# Mutations in a minibinder against an XRE family transcriptional regulator from Actinomycetes

Target sequence: MARAHISEARKLAKHVKGESAAYGTLFGQGNADIHACAVELEIGEPGKAAREGSELVIPKQVAPPRASHHWQDTARAWLMAGQPSKALDALAVARKITPQYTRLHPGVLETLRGIAVTERRKTDSLSNFAGWVGMKL

Starting minibinder: FSQRARGLAEVVELHADAIAQTVRQIVRAVRSGKSTGEEVLLLLSVLRMHQRKARLFERMLREQVEREQ

Here is the predicted structure of the unmutated complex.
Amino acid sequence: MARAHISEARKLAKHVKGESAAYGTLFGQGNADIHACAVELEIGEPGKAAREGSELVIPKQVAPPRASHHWQDTARAWLMAGQPSKALDALAVARKITPQYTRLHPGVLETLRGIAVTERRKTDSLSNFAGWVGMKL
Amino acid sequence: FSQRARGLAEVVELHADAIAQTVRQIVRAVRSGKSTGEEVLLLLSVLRMHQRKARLFERMLREQVEREQ
Repeated sequence: MARAHISEARKLAKHVKGESAAYGTLFGQGNADIHACAVELEIGEPGKAAREGSELVIPKQVAPPRASHHWQDTARAWLMAGQPSKALDALAVARKITPQYTRLHPGVLETLRGIAVTERRKTDSLSNFAGWVGMKL
Repeated sequence: FSQRARGLAEVVELHADAIAQTVRQIVRAVRSGKSTGEEVLLLLSVLRMHQRKARLFERMLREQVEREQ
């Protein structure tokens, strides 16, 4: 079911891309690409979701909270894939896009806690990010 | 109001703006005559996501304001 949904979303994105070429707009493609990454994570492919999510160039037509949420999801995917340092890097991208939406989001706090538990060695980057959100390590 | 309350208000506003943008995208897609039903459904799912987040952060903001009164 989830894989059939991903296939339909990708078909939609290709159709929108083809129709938007004359006007130079890709408003459907960015949303479809974000959706595909979210579904990959849902069906238990965190490594693939993280890699594709990290490589995705999000067009400006995607609203800031959706773009930032994508990077929050990518961070969670990296953590699930056992890559806490890459998870923190993805959270930093989300922070740059929407600082308050990142700092105040319960899911981000949960991901940051998971990074802290998984890190074998506390880094300056982790300590600084935790301090910024008000989390004690 | 506190920095937390102001931050939550900012997040609510971000999602209100995203909702308005997505509605315009849906209207444009329907009026163009070029969009499939599947394209419109994707945009509707994006709209619902922004609405869910707006409701979450609006609740958090209301609770924070009540604590500060």

All structures and changes in binding described here were predicted by computation, and none was checked by experiment.

## Round 1: E10->N

The mutation E10->N, in the binder's first helix, ranked far lower than the starting design, which remained the template (the best design so far). E10 had packed against target Q100, whereas N10 kept no consistent contact and the binder shifted on the target. Asparagine is shorter and uncharged, so the loss of reach, charge or both may have been responsible.

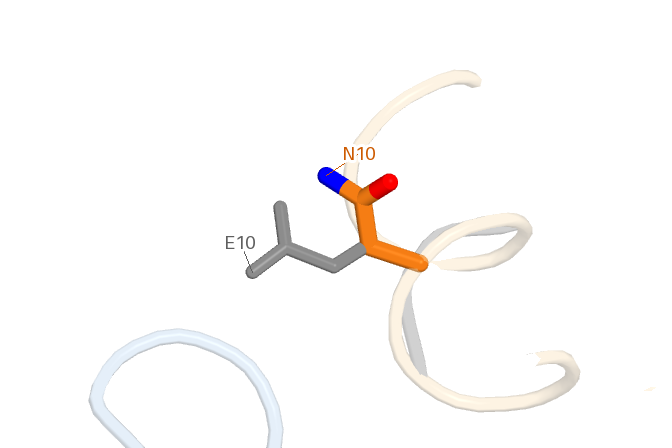
E10->N, with the old binder overlaid on the new pose and no target residue near enough to draw; close-ups show the old side chain in gray, the new in orange and target residues in blue. The close-ups each come from a single predicted structure, whose polar contacts are dashed; only those that persist from model to model count as bonds in the text.

## Round 2: T36->N

In the loop between the binder's helices, T36->N was predicted to destabilize the complex severely and was discarded. T36 had made no consistent contact with the target, yet the variant could not be placed with confidence. The contacts did not explain this, although an effect on the loop's shape was possible.

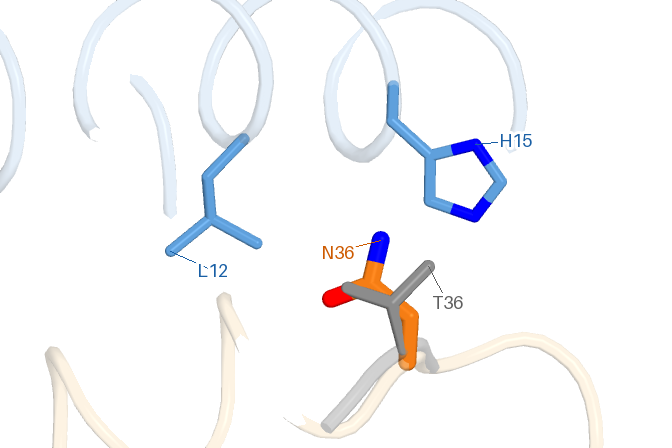
T36->N overlaid on the earlier design's pose, with target L12 and H15.

## Round 3: L43->E

L43->E, in the binder's second helix, ranked higher and became the template. The leucine had only grazed target F27 and N31. With the binder in a shifted pose, the glutamate packed against F27 and hydrogen-bonded to N31. Its methylene groups can lie against an aromatic ring while its carboxylate accepts a bond from an amide, which may have suited this mixed surface, although the shift could also have contributed.

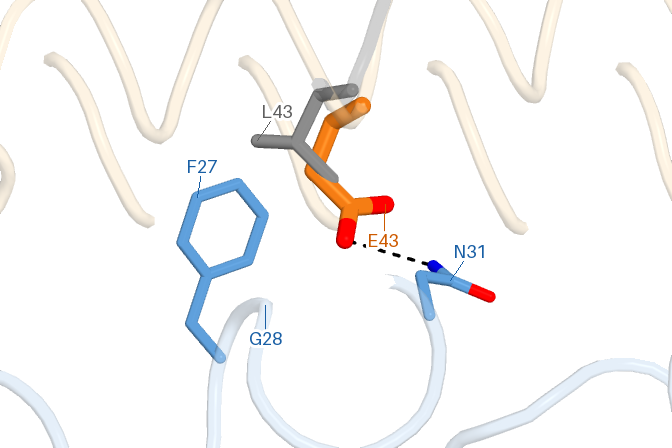
L43->E with target F27, G28 and N31.

## Round 4: E10->D

The binder carrying E10->D ranked lower than the template and was not kept. Packing against target Q100 dwindled to a marginal contact, and binder M49 lost its contact with target R66. Aspartate preserves the negative charge but, like asparagine, is one methylene shorter than glutamate. Both results therefore suggested that position 10 needed the length to reach Q100.

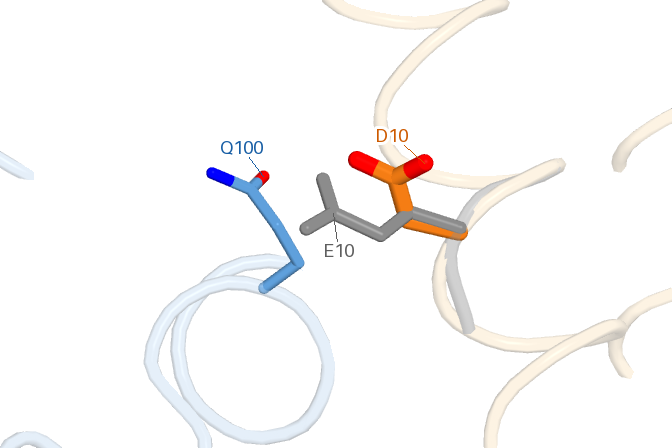
E10->D with target Q100, the old binder overlaid on the new pose.

## Round 5: V11->Y

A large destabilization of the complex was predicted for V11->Y, in the binder's first helix, so valine was retained. V11 had packed against target Q100 and Y101, and the tyrosine variant yielded no reliable binding pose. A site that fitted a compact, branched side chain probably lacked room for a phenol ring.

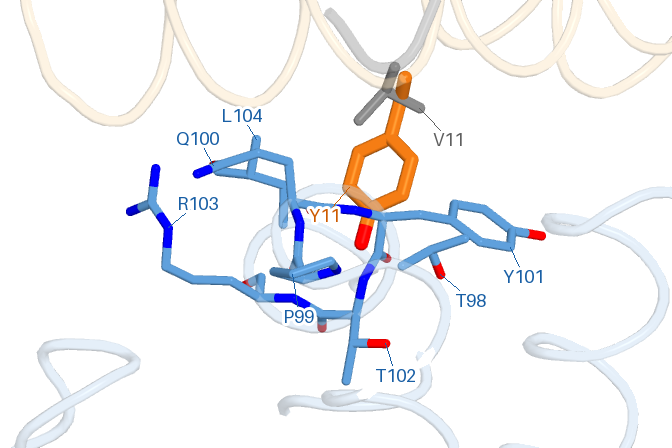
V11->Y overlaid on the earlier design's pose, with target T98, P99, Q100, Y101, T102, R103 and L104.

## Round 6: L42->Y

L42->Y, in the binder's second helix, ranked far lower and was rejected. The leucine had packed against target N31 and A32. The tyrosine instead lay against F27, N31 and H35 and hydrogen-bonded to R66 and the N31 backbone, while binder Q25 moved from target F27 to L26. These new bonds did not account for the decline. One possibility was that accommodating the hydroxyl drew the side chain away from A32 and disturbed the surrounding fit.

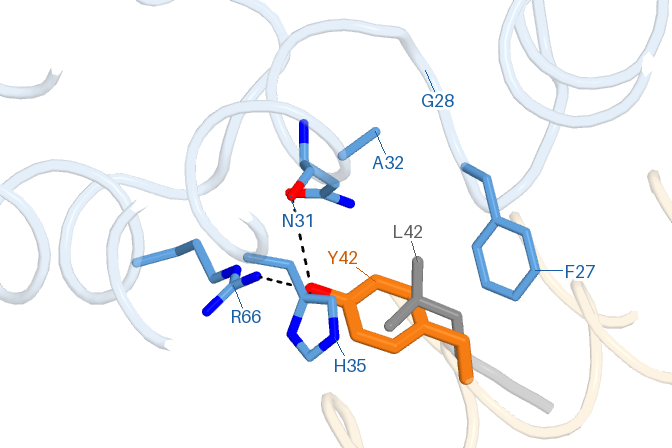
L42->Y with target F27, G28, N31, A32, H35 and R66.

## Round 7: M49->F

The second-helix mutation M49->F was predicted to stabilize the complex and was carried forward. Methionine had packed against target R66 alone, whereas phenylalanine reached both R66 and H69. A flat aromatic ring can pack well against arginine and histidine side chains, which plausibly outweighed the loss of contact between binder A18 and target P65.

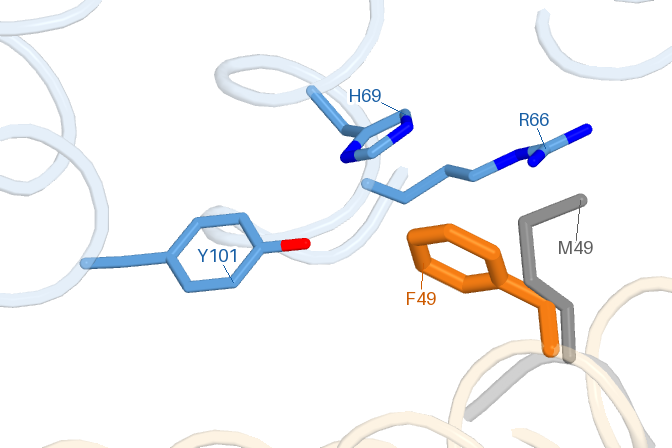
M49->F with target R66, H69 and Y101.

## Round 8: H50->N

With H50->N, at the next position along the binder, the design ranked far below the template, which stayed in place. H50 had packed against target P65 and R66, but asparagine only brushed P65. Binder A18 regained its contact with P65 without making up the difference. The small amide apparently could not replace the packing surface of the imidazole ring.

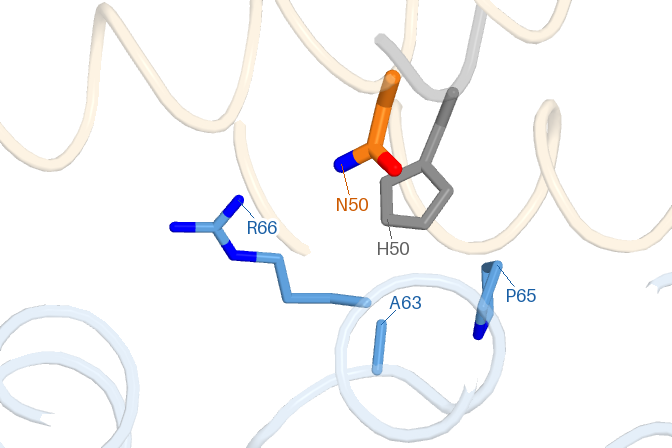
H50->N with target A63, P65 and R66.

## Round 9: A29->V

A29->V, in the binder's first helix, left the ranking essentially unchanged and was not adopted. Alanine had packed against target F27, while the larger valine made no persistent contact. That this contact could be lost at no evident cost suggested it was peripheral.

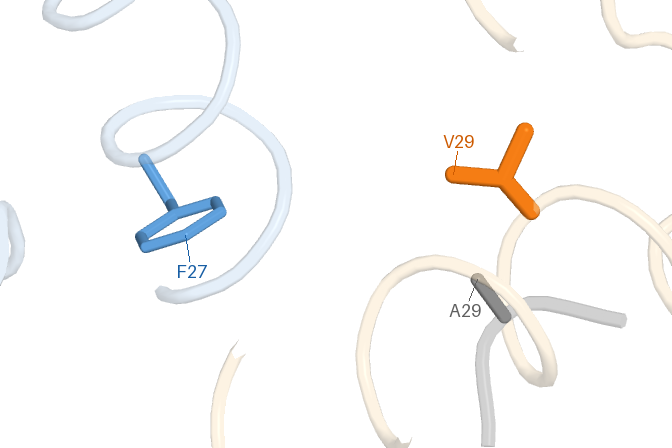
A29->V with target F27.

## Round 10: K34->R

The binder loop mutation K34->R ranked about level with the template, and lysine was retained. A glancing contact with target E19 gave way to an equally faint one with Y23, and binder A29 lost its packing against target F27. Both side chains are long and positively charged, and neither appeared to engage the target enough to matter.

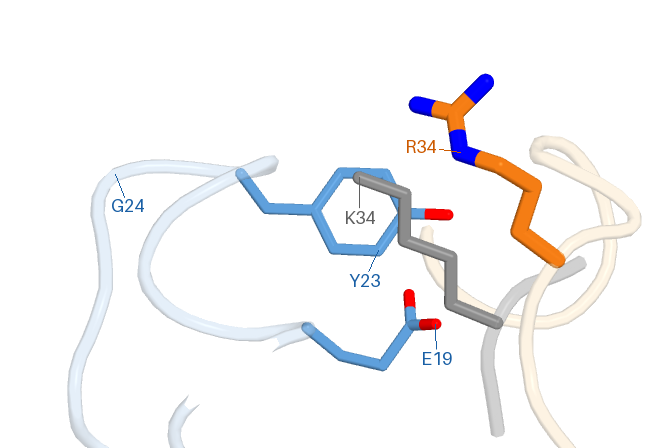
K34->R with target E19, Y23 and G24.

## Round 11: H50->K

H50->K was predicted to destabilize the complex strongly and was dropped. The histidine had rested against target P65 and R66, whereas the lysine variant had no dependable pose. A positive charge near R66 may have been unfavorable. Since neutral asparagine had also fared poorly, however, loss of the ring was the simpler explanation for both.

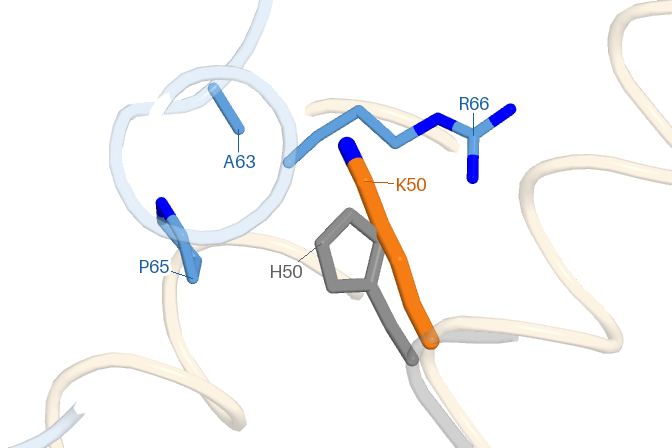
H50->K overlaid on the earlier design's pose, with target A63, P65 and R66.

## Round 12: L14->K

Introducing L14->K into the binder's first helix lowered the rank sharply, and the template was kept. L14 had packed against T98 in a target loop, and no convincing complex was modelled with lysine. The mutation probably put a charge where a nonpolar side chain had been sheltered by the target.

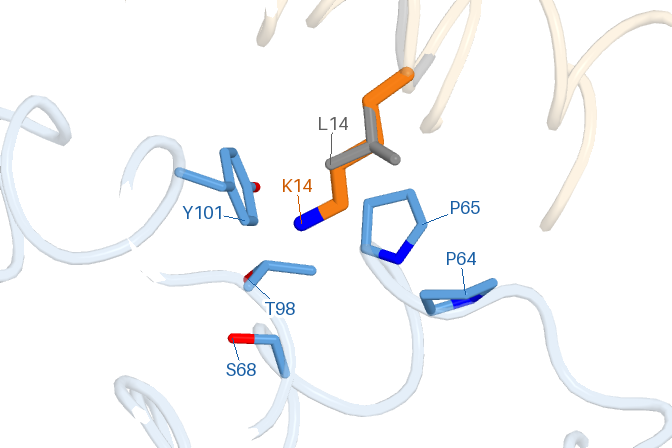
L14->K overlaid on the earlier design's pose, with target P64, P65, S68, T98 and Y101.

## Round 13: H15->L

No appreciable change in stability was predicted for H15->L, in the binder's first helix, and it was not taken forward. Histidine had packed against target P65 and Y101, while leucine kept only P65. Elsewhere, binder A18 and Q21 gained contacts with target P65 and A63, respectively, and binder H50 lost target R66. These changes may have offset one another, and histidine's polar groups seemed dispensable here.

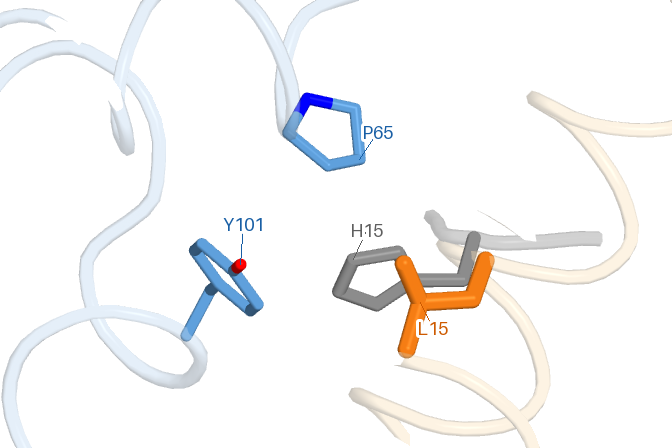
H15->L with target P65 and Y101.

## Round 14: K53->Q

K53->Q, in the binder's second helix, ranked above the template and replaced it. Lysine had only skimmed target H69, Y101 and H105. Glutamine packed against Y101 and hydrogen-bonded to both Y101 and H105, although binder A29 lost its contact with target F27. A neutral amide can both donate and accept hydrogen bonds, which likely suited this tyrosine and histidine pocket better than a charged amine did.

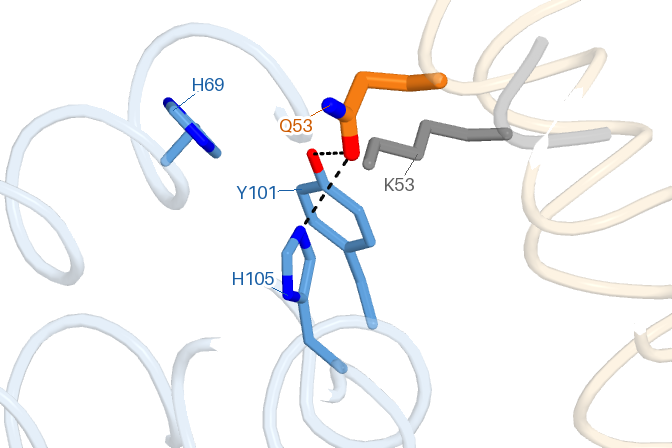
K53->Q with target H69, Y101 and H105.

## Round 15: L42->M

The L42->M variant ranked alongside the template and did not displace it. Methionine packed against the same target residues as leucine, namely N31, A32 and H35. This stretch of target helix appeared to accept either a branched or an unbranched nonpolar side chain.

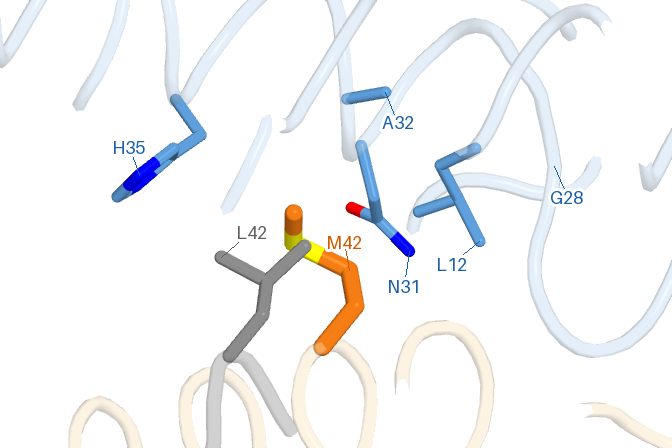
L42->M with target L12, G28, N31, A32 and H35.

## Round 16: F49->Y

F49->Y was predicted to leave the complex about equally stable, so phenylalanine stayed. Tyrosine preserved the packing against target R66 and H69 and added hydrogen bonds to H69, Y101 and the P65 backbone. However, binder L42 lost target N31, binder H50 lost target P65, and binder E38 came near the like-charged target E8. These costs, together with that of removing water from the hydroxyl, may have cancelled the benefit of the new bonds.

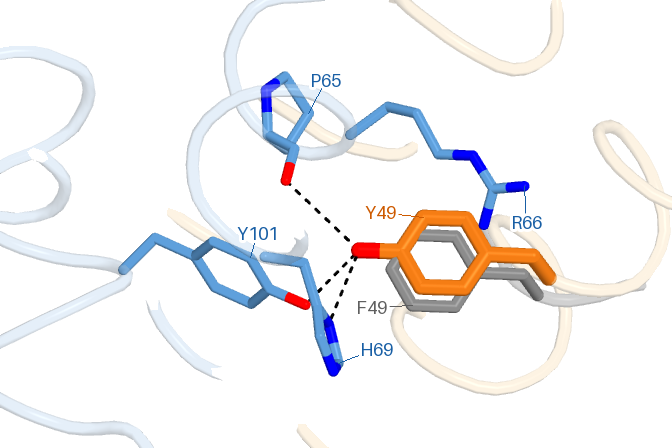
F49->Y with target P65, R66, H69 and Y101.

## Round 17: L42->F

The ranking hardly moved with L42->F, and the template was retained. Phenylalanine reproduced leucine's packing against target N31, A32 and H35, and binder E39 gained a contact with target Y23. Since the ring itself was tolerated, the poor result with tyrosine in round 6 more likely arose from its hydroxyl, although that round used an earlier template.

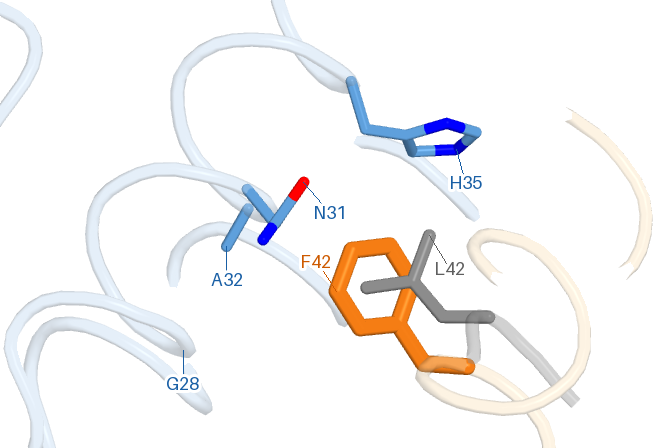
L42->F with target G28, N31, A32 and H35.

## Round 18: H15->W

H15->W ranked lower than the template and was set aside. Tryptophan still packed against target P65 and Y101, and binder V46 gained a contact with target R66, but binder F49 lost R66 and binder H50 lost P65. Given that leucine had been tolerated, the bulky indole probably crowded the site and displaced these second-helix residues.

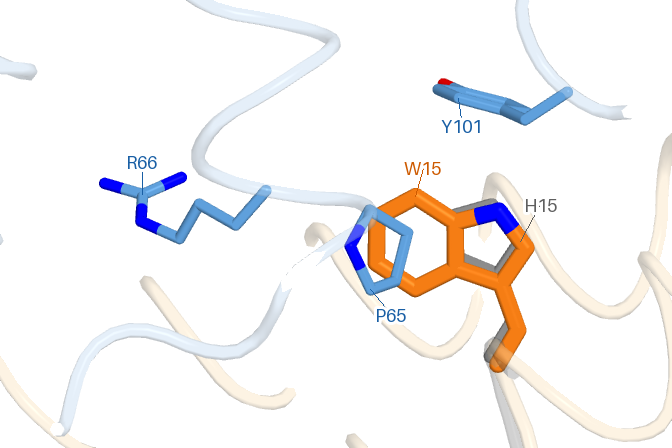
H15->W with target P65, R66 and Y101.

## Final design and target preferences

The best design combined L43->E/M49->F/K53->Q. It ranked far higher than the starting design, and its interface was predicted with confidence.

Final sequence: FSQRARGLAEVVELHADAIAQTVRQIVRAVRSGKSTGEEVLLELSVLRFHQRQARLFERMLREQVEREQ

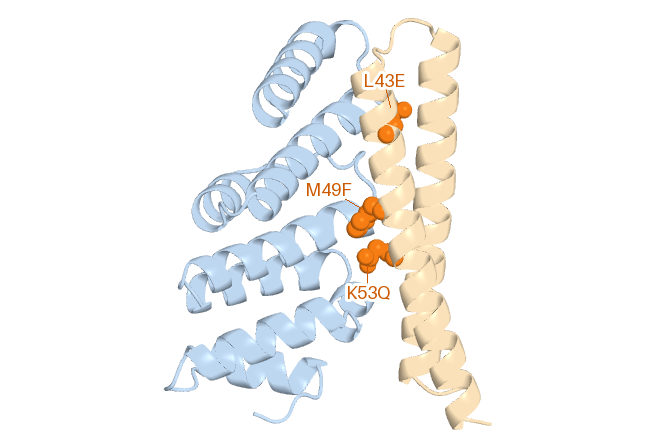
The whole final complex, with the target in pale blue, the binder in pale orange and side chains that differ from the start as orange spheres.

The predicted interface centered on target P65, R66 and H69 and on the segment from T98 to P106. In the binder's first helix, the predictions favored a glutamate long enough to reach Q100 at position 10, a compact side chain against Q100 and Y101 at 11, nonpolar leucine against P65 and T98 at 14, and a medium-sized histidine or leucine at 15. In the second helix, they favored an aromatic ring against R66 and H69 at 49, histidine against P65 and R66 at 50, and a neutral amide bonding to Y101 and H105 at 53.

Against target N31, A32 and H35, binder position 42 accepted nonpolar leucine, methionine or phenylalanine. Glutamate was preferred to leucine at 43, although its contacts with target F27 and N31 did not persist in the final model. Binder R4, L8, Q21, T22, Q25, V46, F57 and M60 also contacted the target but were never varied.

The predictions disfavored shorter side chains at binder position 10, bulky rings at 11 and 15, lysine at 14, tyrosine at 42, asparagine or lysine at 50, and asparagine at loop position 36. Added hydrogen bonds accompanied a higher rank at positions 43 and 53, but brought no predicted gain at 42 or 49, where existing packing was disturbed.